A patch of aromatic and aliphatic side chains beside an exposed strand edge posed a double chemical problem: covering a greasy surface while offering partners to polar backbone groups. The site belonged to a bacterial ChsH2 C-terminal OB-fold domain-containing protein.

Target sequence: MDNQKLIEMLPPVTDANRAFWEGTLAGELRLQYGDSGRPRYPESPVDPVTLGEDFTWRAASGRATLWSWIVMHQKYFPAFADEIPYLVAFVQLEEGPYLMTTLVDPPEHLECGMPLEVVFERVGEDRAIPKFKVVPA

Starting minibinder, 66 residues: GFNIFEQMYIAFYIADEILERDGSFYSEDVEGSESFVERREEIFELLDYYSEEYREEAEKIVEELR

A model of the two together, with the target as the first chain:
């Protein structure tokens, strides 16, 4: 896979999301915390409970559970052209928020609730993608 | 075009469209987990913030399969 093409398909880095992407390079999955104390993902200008605009970034544990998934058998998107069939996973972070991503080296049998931990796959010099692996027994 | 994470969201909408049209996921196009079927409404409530754009794209893709 061409890293330059993958870089071009990543979301742009903005003032609003820079800390998140810096986190992935540092091996941290960062979440925003507003006045409610509830973490949120993706970034948002306001706390969903209080509507306040103040926030901090904090590193999540990196632990999650497998909440739902699908397996795609057709080439619908260029990012996945060499990956058919490919798995798209909806995971719930230990802290509460949900994340859409994929699994690294998934076992043949998957089950809802399996424990996961984050892994960061480097893309070029300045980005990494959060993905998850099933926690080994 | 859509970035890689948006493509993953759209993939869930593609699966939803196939389930709606066929009543199941046993096709060469998509395999859905049992949890996807069981949690369908909850999944799409969580995804709703950008749902119109992604659902429209998924509908277009699924129509081209037919």
């Amino acid at each position: 896979m061409d890293n330059q093409k993958l870089i071009e398909m990543l979301p742009p880095v903005t003032d609003a999301n820079r800390a998140f992407w810096e986190g992935t390079l540092a091996g941290e999955l960062r979440l925003q915390y507003g006045d409610s104390g509830r973490p949120r993902y993706p970034e948002s200008p306001v706390d969903p409970v209080t509507l306040g605009e103040d926030f901090t970034w904090r590193a999540a544990s990196g632990r999650a559970t497998l909440w739902s998934w699908i397996v795609m058998h057709q080439k619908y998107f260029p990012a996945f052209a060499d990956e058919i069939p490919y798995l798209v996973a909806f995971v719930q972070l230990e802290e509460g928020p949900y994340l859409m991503t994929t699994l690294v080296d998934p076992p043949e049998h998957l089950e809802c609730g399996m424990p996961l931990e984050v892994v960061f796959e480097r893309v070029g010099e300045d980005r990494a993608i959060p993905k998850f692996k099933v926690v080994p027994a | 075009g859509f970035n890689i994470f948006e493509q993953m969201y759209i993939a869930f909408y593609i699966a939803d469209e196939i389930l709606e049209r066929d009543g199941s996921f046993y096709s060469e196009d998509v395999e859905g987990s049992e949890s996807f079927v069981e949690r369908r409404e909850e999944i799409f409530e969580l995804l709703d913030y950008y749902s119109e754009e992604y659902r429209e794209e998924a509908e277009k893709i699924v129509e081209e399969l037919r």

Nothing was measured at the bench; the structures were computed, and each effect was judged from the predicted interface.

The binder met the site with two helices and a short strand between them. Each candidate was made from the incumbent, the best design up to that point, and compared with it. Residues below belong to the binder unless marked as the target's.

## Candidate 1: F5Y and E31Q

F5Y with E31Q left predicted binding unchanged, and neither was kept. In the first helix, Y5 retained target P11 and W21 but lost target I129. On the strand, Q31 gave up a hydrogen bond to target H73 while preserving the backbone pairing with target V71.

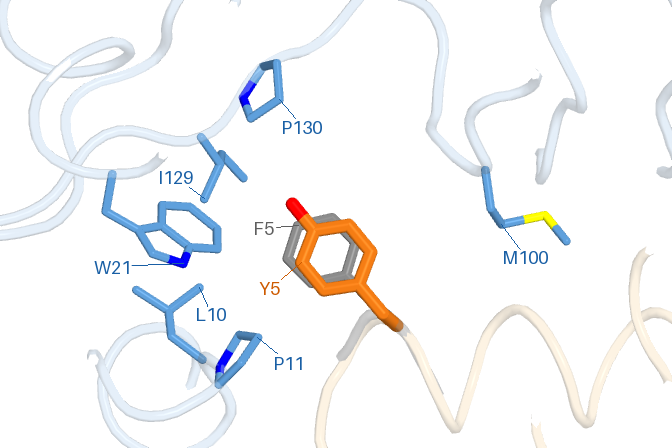
F5Y, with the old side chain in gray, the new one in orange, and target residues including P11, W21 and I129 in blue. Here and below, any dashes link polar atoms that lie close in one sampled model; a bond that most other predictions lack is treated as absent in the text.

## Candidate 2: L46A

L46A was predicted to boost binding and was carried forward. In the second helix, leucine had touched target W67, F90 and Y98, whereas alanine reached only the last. Nearby, R39 exchanged a hydrogen bond to target W67 for contact with target C112. The smaller side chain may have let the helix settle more comfortably.

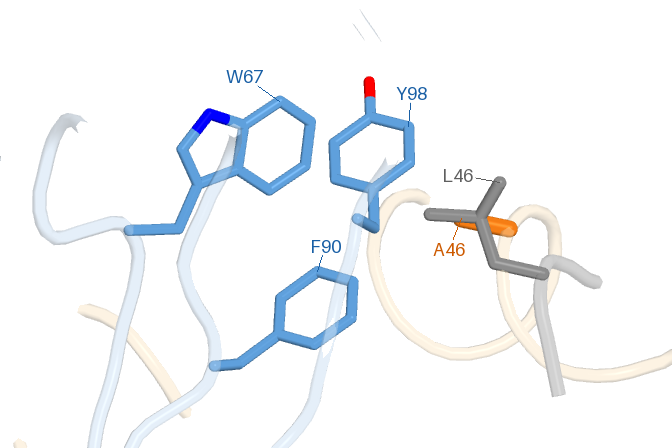
L46A beside target W67, F90 and Y98.

## Candidate 3: F12Y and Y26N

The predicted effect of F12Y with Y26N was positive, and both entered the incumbent. In the first helix, Y12 kept the ring's contacts, including target I70, V88 and M100. Its hydroxyl added hydrogen bonds to the backbone of target S68, W69 and F90, and to that serine's side chain, which S33 and S35 released. Loop position 26 made no lasting contact either way, so tyrosine was the likelier contributor, though it was not isolated.

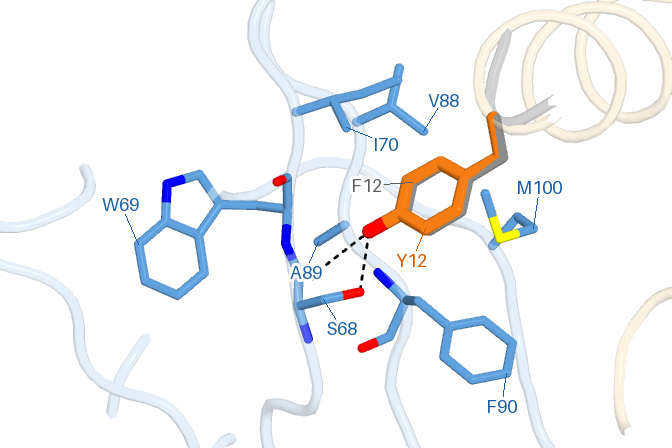
F12Y among target S68, W69, I70 and F90.

## Candidate 4: F5Y and I10V

Pairing F5Y with I10V made no appreciable difference to predicted binding, so the incumbent stood. Y5 again lost target I129, while the shorter V10 still reached target F77. Both first-helix positions appeared to tolerate conservative changes.

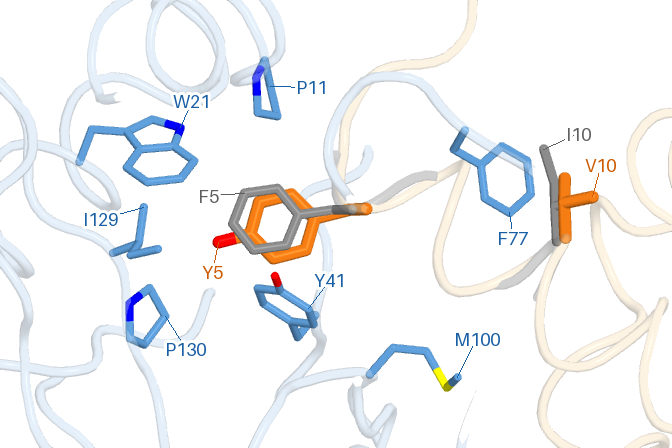
F5Y and I10V with target P11, W21, F77 and I129.

## Candidate 5: A11I and I43H

A11I with I43H reduced predicted binding, and the pair was dropped. A11 had touched only target M72; isoleucine also reached target F77, F80, Y86 and V88. In the second helix, H43 added a hydrogen bond to target S68. However, Y12 lost its bond to target F90 and I4 left target F80, suggesting that the new contacts disturbed the existing fit.

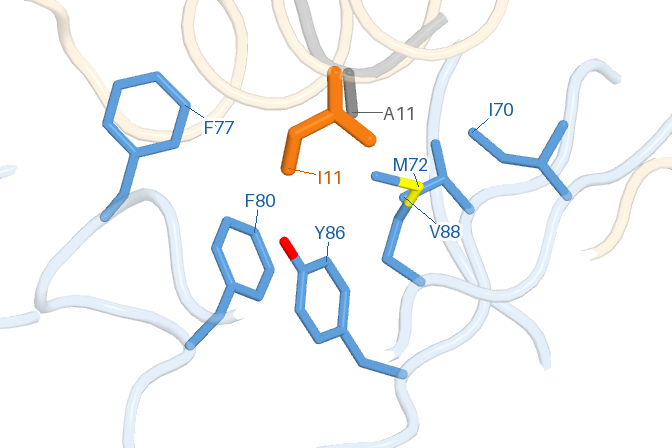
A11I facing target M72, F77, F80, Y86 and V88.

## Candidate 6: D29T and L65F

Predicted binding improved with D29T and L65F, and both were retained. In the loop before the strand, T29 extended the backbone pairing from target H73 to target Q74, although E28 lost its bond to the latter. Near the binder's end, leucine had met only target Y76, while phenylalanine also lay along target Q74 and K75. Together they may have secured this target loop.

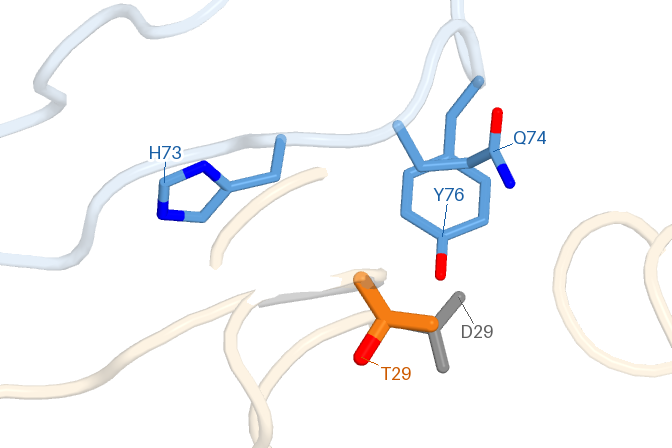
D29T next to target H73, Q74 and Y76.

## Candidate 7: N3F and A11F

N3F with A11F was predicted to diminish binding sharply, and both were discarded. F3, just before the first helix, only grazed target P11, where asparagine had rested. F11 reached beyond target M72 to the same residues as isoleucine had, while I4 lost target L6 and its backbone bond to target M9. Bulk at either position could have displaced the start of the helix.

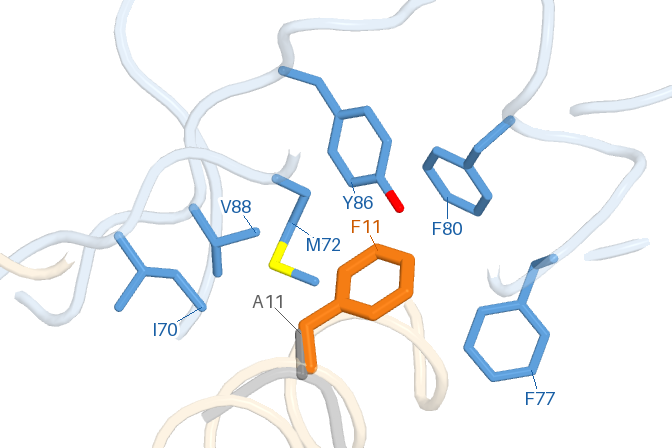
A11F with target M72, F77, F80, Y86 and V88.

## Candidate 8: R39Y

R39Y had a neutral predicted effect and was not adopted. Tyrosine stayed against target W67 and added target C112, while I43 lost touch with that tryptophan. A positive charge seemed unnecessary at this second-helix position.

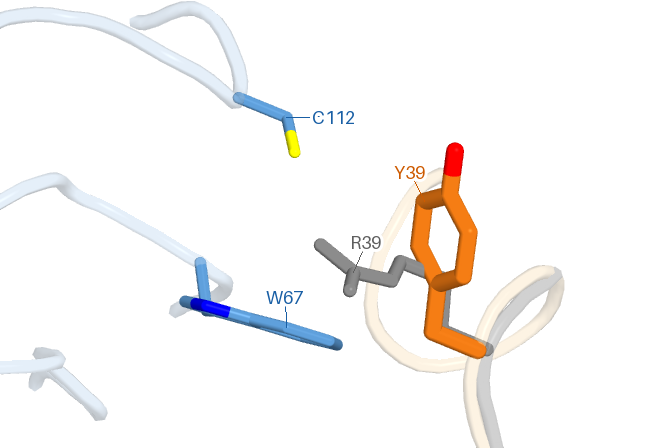
R39Y near target W67 and C112.

## Candidate 9: L47M

With L47M, predicted binding was unchanged, and leucine stayed. Both side chains reached from the second helix to target F90 and M100, consistent with one medium-sized hydrophobic residue standing in for another.

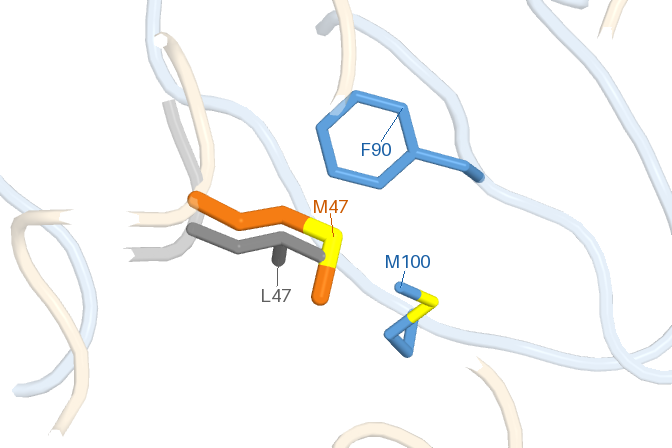
L47M against target F90 and M100.

## Candidate 10: Y12F and T29Y

The predicted effect of Y12F with T29Y was strongly negative, leaving the incumbent in place. F12 preserved the ring contacts but, lacking a hydroxyl, lost the hydrogen bonds to target S68 and W69. Y29 leaned on target Q74 instead of pairing with its backbone. This supported a role for the Y12 hydroxyl without separating the two mutations.

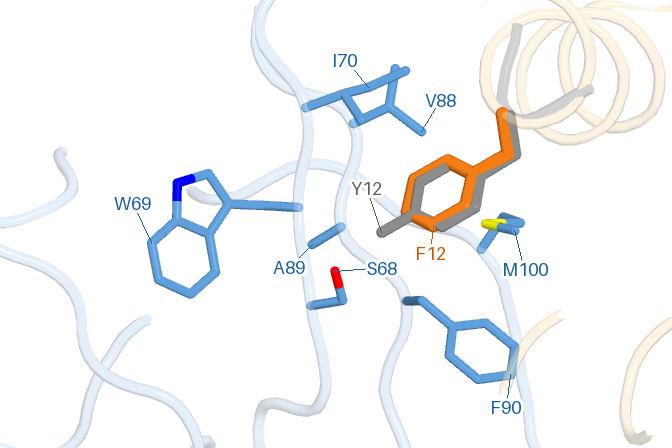
Y12F amid target S68, W69, I70 and F90.

## Candidate 11: N3D

N3D neither improved nor reduced predicted binding and was set aside. Aspartate, close to asparagine in shape, rested on target P11 as before, and its charge carried no evident cost.

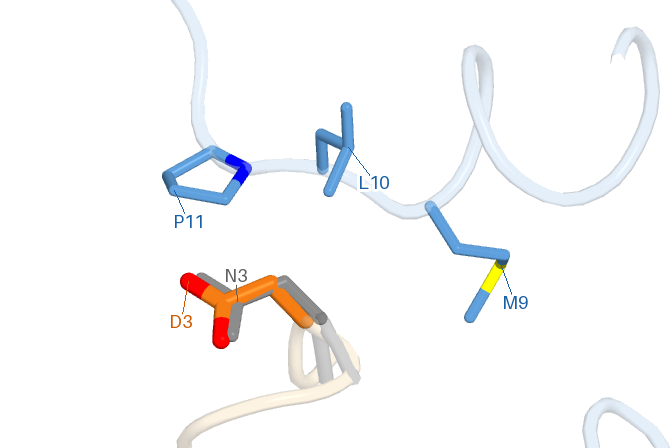
N3D alongside target M9, L10 and P11.

## Candidate 12: Q7N and L47I

Predicted binding held steady with Q7N and L47I, so neither advanced. In the first helix, the shorter N7 kept target F77 but no longer reached target F80. I47 covered target F90 and M100, as leucine and methionine had, suggesting that exact shape mattered little there.

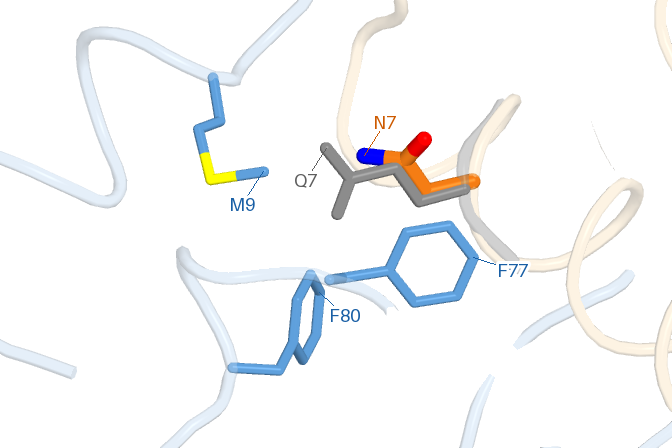
Q7N with target M9, F77 and F80.

## Candidate 13: F65L

The reversion F65L was predicted to diminish binding, so phenylalanine remained. Leucine kept target Y76 but lost target Q74 and K75, and the backbone bond between T29 and target Q74 disappeared too. This isolated a contribution from F65, whose broad ring may have held the target loop in position for pairing.

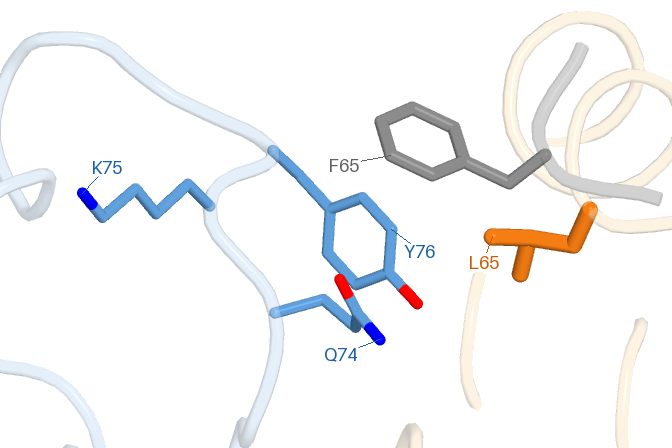
F65L beside target Q74, K75 and Y76.

## Candidate 14: Y12L and A46S

Y12L with A46S greatly reduced predicted binding, and neither was retained. L12 touched only target I70 and M100, forfeiting the tyrosine's hydrogen bonds and much of its packing. S46 still met target Y98. The contacts pointed toward position 12, although a polar serine beside an aromatic surface might also have been costly.

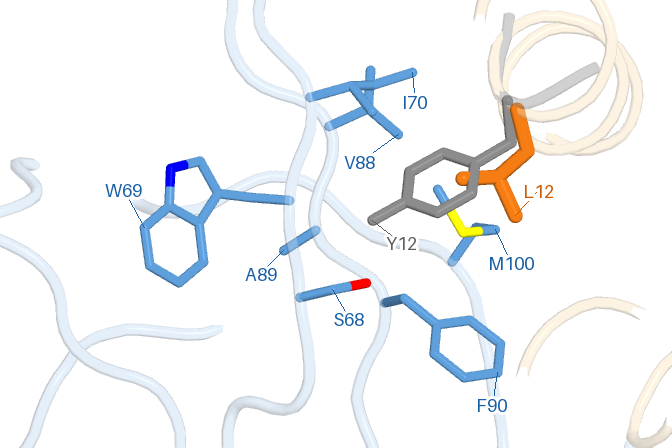
Y12L among target S68, W69, I70, F90 and M100.

## Candidate 15: E31M

The predicted effect of E31M was neutral, and the incumbent stood. Methionine lost the side-chain interactions with target H73 but kept the backbone bond to target V71. As with glutamine earlier, this strand position seemed to contribute mainly through its backbone.

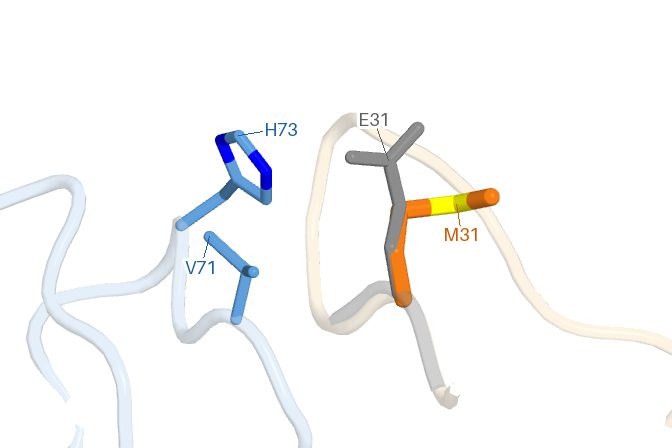
E31M next to target V71 and H73.

## Candidate 16: I4Q and S33D

Together, I4Q and S33D were predicted to diminish binding greatly and were rejected. At the start of the first helix, Q4 kept target M9 and F80 but lost target L6. In the loop after the strand, D33 still paired with the backbone of target W69 but lacked the serine's extra bond to it. Either a polar amide in a greasy patch or a carboxylate replacing a hydrogen-bond donor could have been responsible.

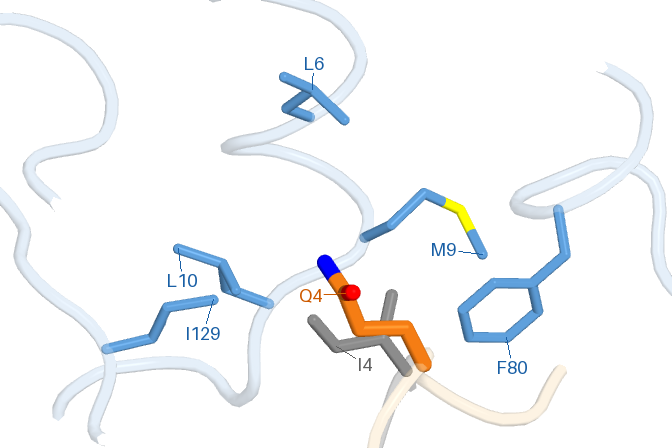
I4Q near target L6, M9 and F80.

## Candidate 17: T29L and S33A

T29L with S33A had a negative predicted effect, and the pair went no further. L29 touched target Q74 but lost the backbone bond to it, as Y29 had. A33 kept its pairing with target W69 but had no hydroxyl for the additional bond. Hydrogen bonding thus thinned at both ends of the strand, and either loss may have mattered.

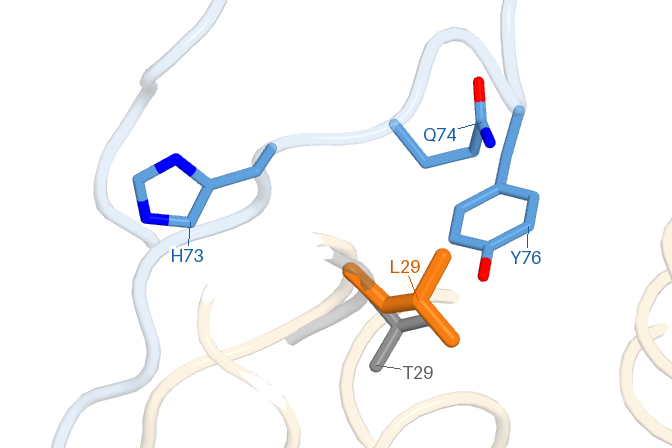
T29L with target H73, Q74 and Y76.

## Candidate 18: A15G and A46G

Predicted binding was much reduced by A15G with A46G, so both alanines stayed. Their methyl groups had touched target I70 and Y98, respectively, and neither glycine held a stable contact. Glycine also tends to destabilize helices, which may have compounded the loss.

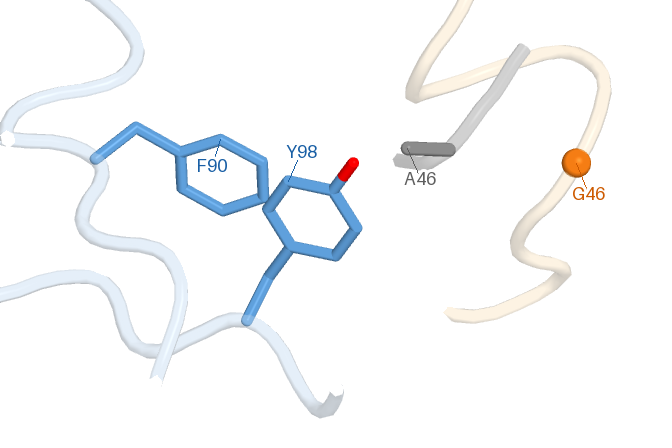
A46G facing target F90 and Y98.

## Candidate 19: I14M and E31G

For I14M with E31G, the predicted effect was strongly negative, and both were dropped. In the first helix, M14 kept target Y76 and F77 and added target M72, while I4 and F5 lost contacts near the target's N-terminus. G31 lost target H73, but so had methionine without penalty. A more flexible strand or a shifted helix was therefore the more plausible cause.

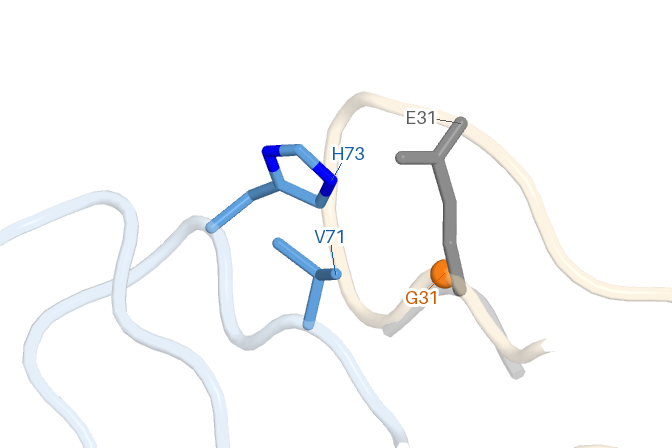
E31G beside target V71 and H73.

## The resulting design

The best design overall was candidate 6, which carried F12Y, Y26N, D29T, L46A and L65F. Its predicted binding was greatly improved over the start, and its interface was modelled with confidence.

Final sequence: GFNIFEQMYIAYYIADEILERDGSFNSETVEGSESFVERREEIFEALDYYSEEYREEAEKIVEEFR

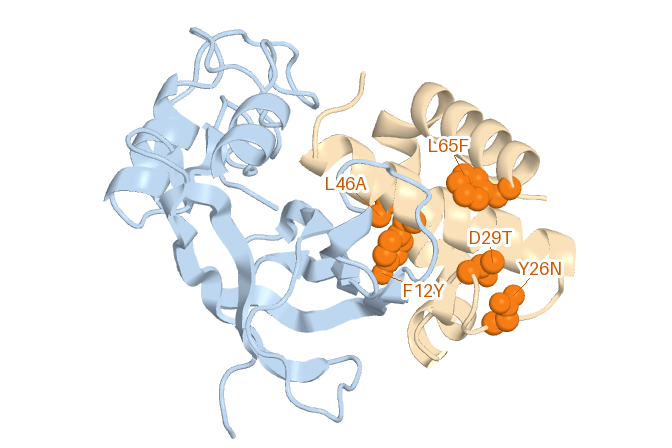
The whole final complex, with the target in pale blue, the binder in pale orange, and side chains that differ from the start as orange spheres.

## What the target wanted

The predictions favored a largely hydrophobic first helix, with I4, F5, M8 and I14 covering the target's greasy surface. At its center, Y12 supplied both an aromatic ring and a hydroxyl for target S68 and W69. Along the strand edge, they favored backbone pairing through T29, residue 31 and S33, with the serine's hydroxyl adding a bond. The second helix did best with alanine at 46, a medium-sized hydrophobic residue at 47, and phenylalanine at 65 against target Q74, K75 and Y76.

Conservative changes at 3, 5, 7 and 10 were tolerated, as were glutamine or methionine at 31 and tyrosine at 39. The changes to avoid, all inferred from paired mutations, were added bulk at 11, loss of the hydroxyl at 12 or 33, a polar residue at 4, large side chains at 29, and glycine in the helices or strand. Extra contacts alone did not ensure better predicted binding, particularly when existing hydrogen bonds were lost along the way.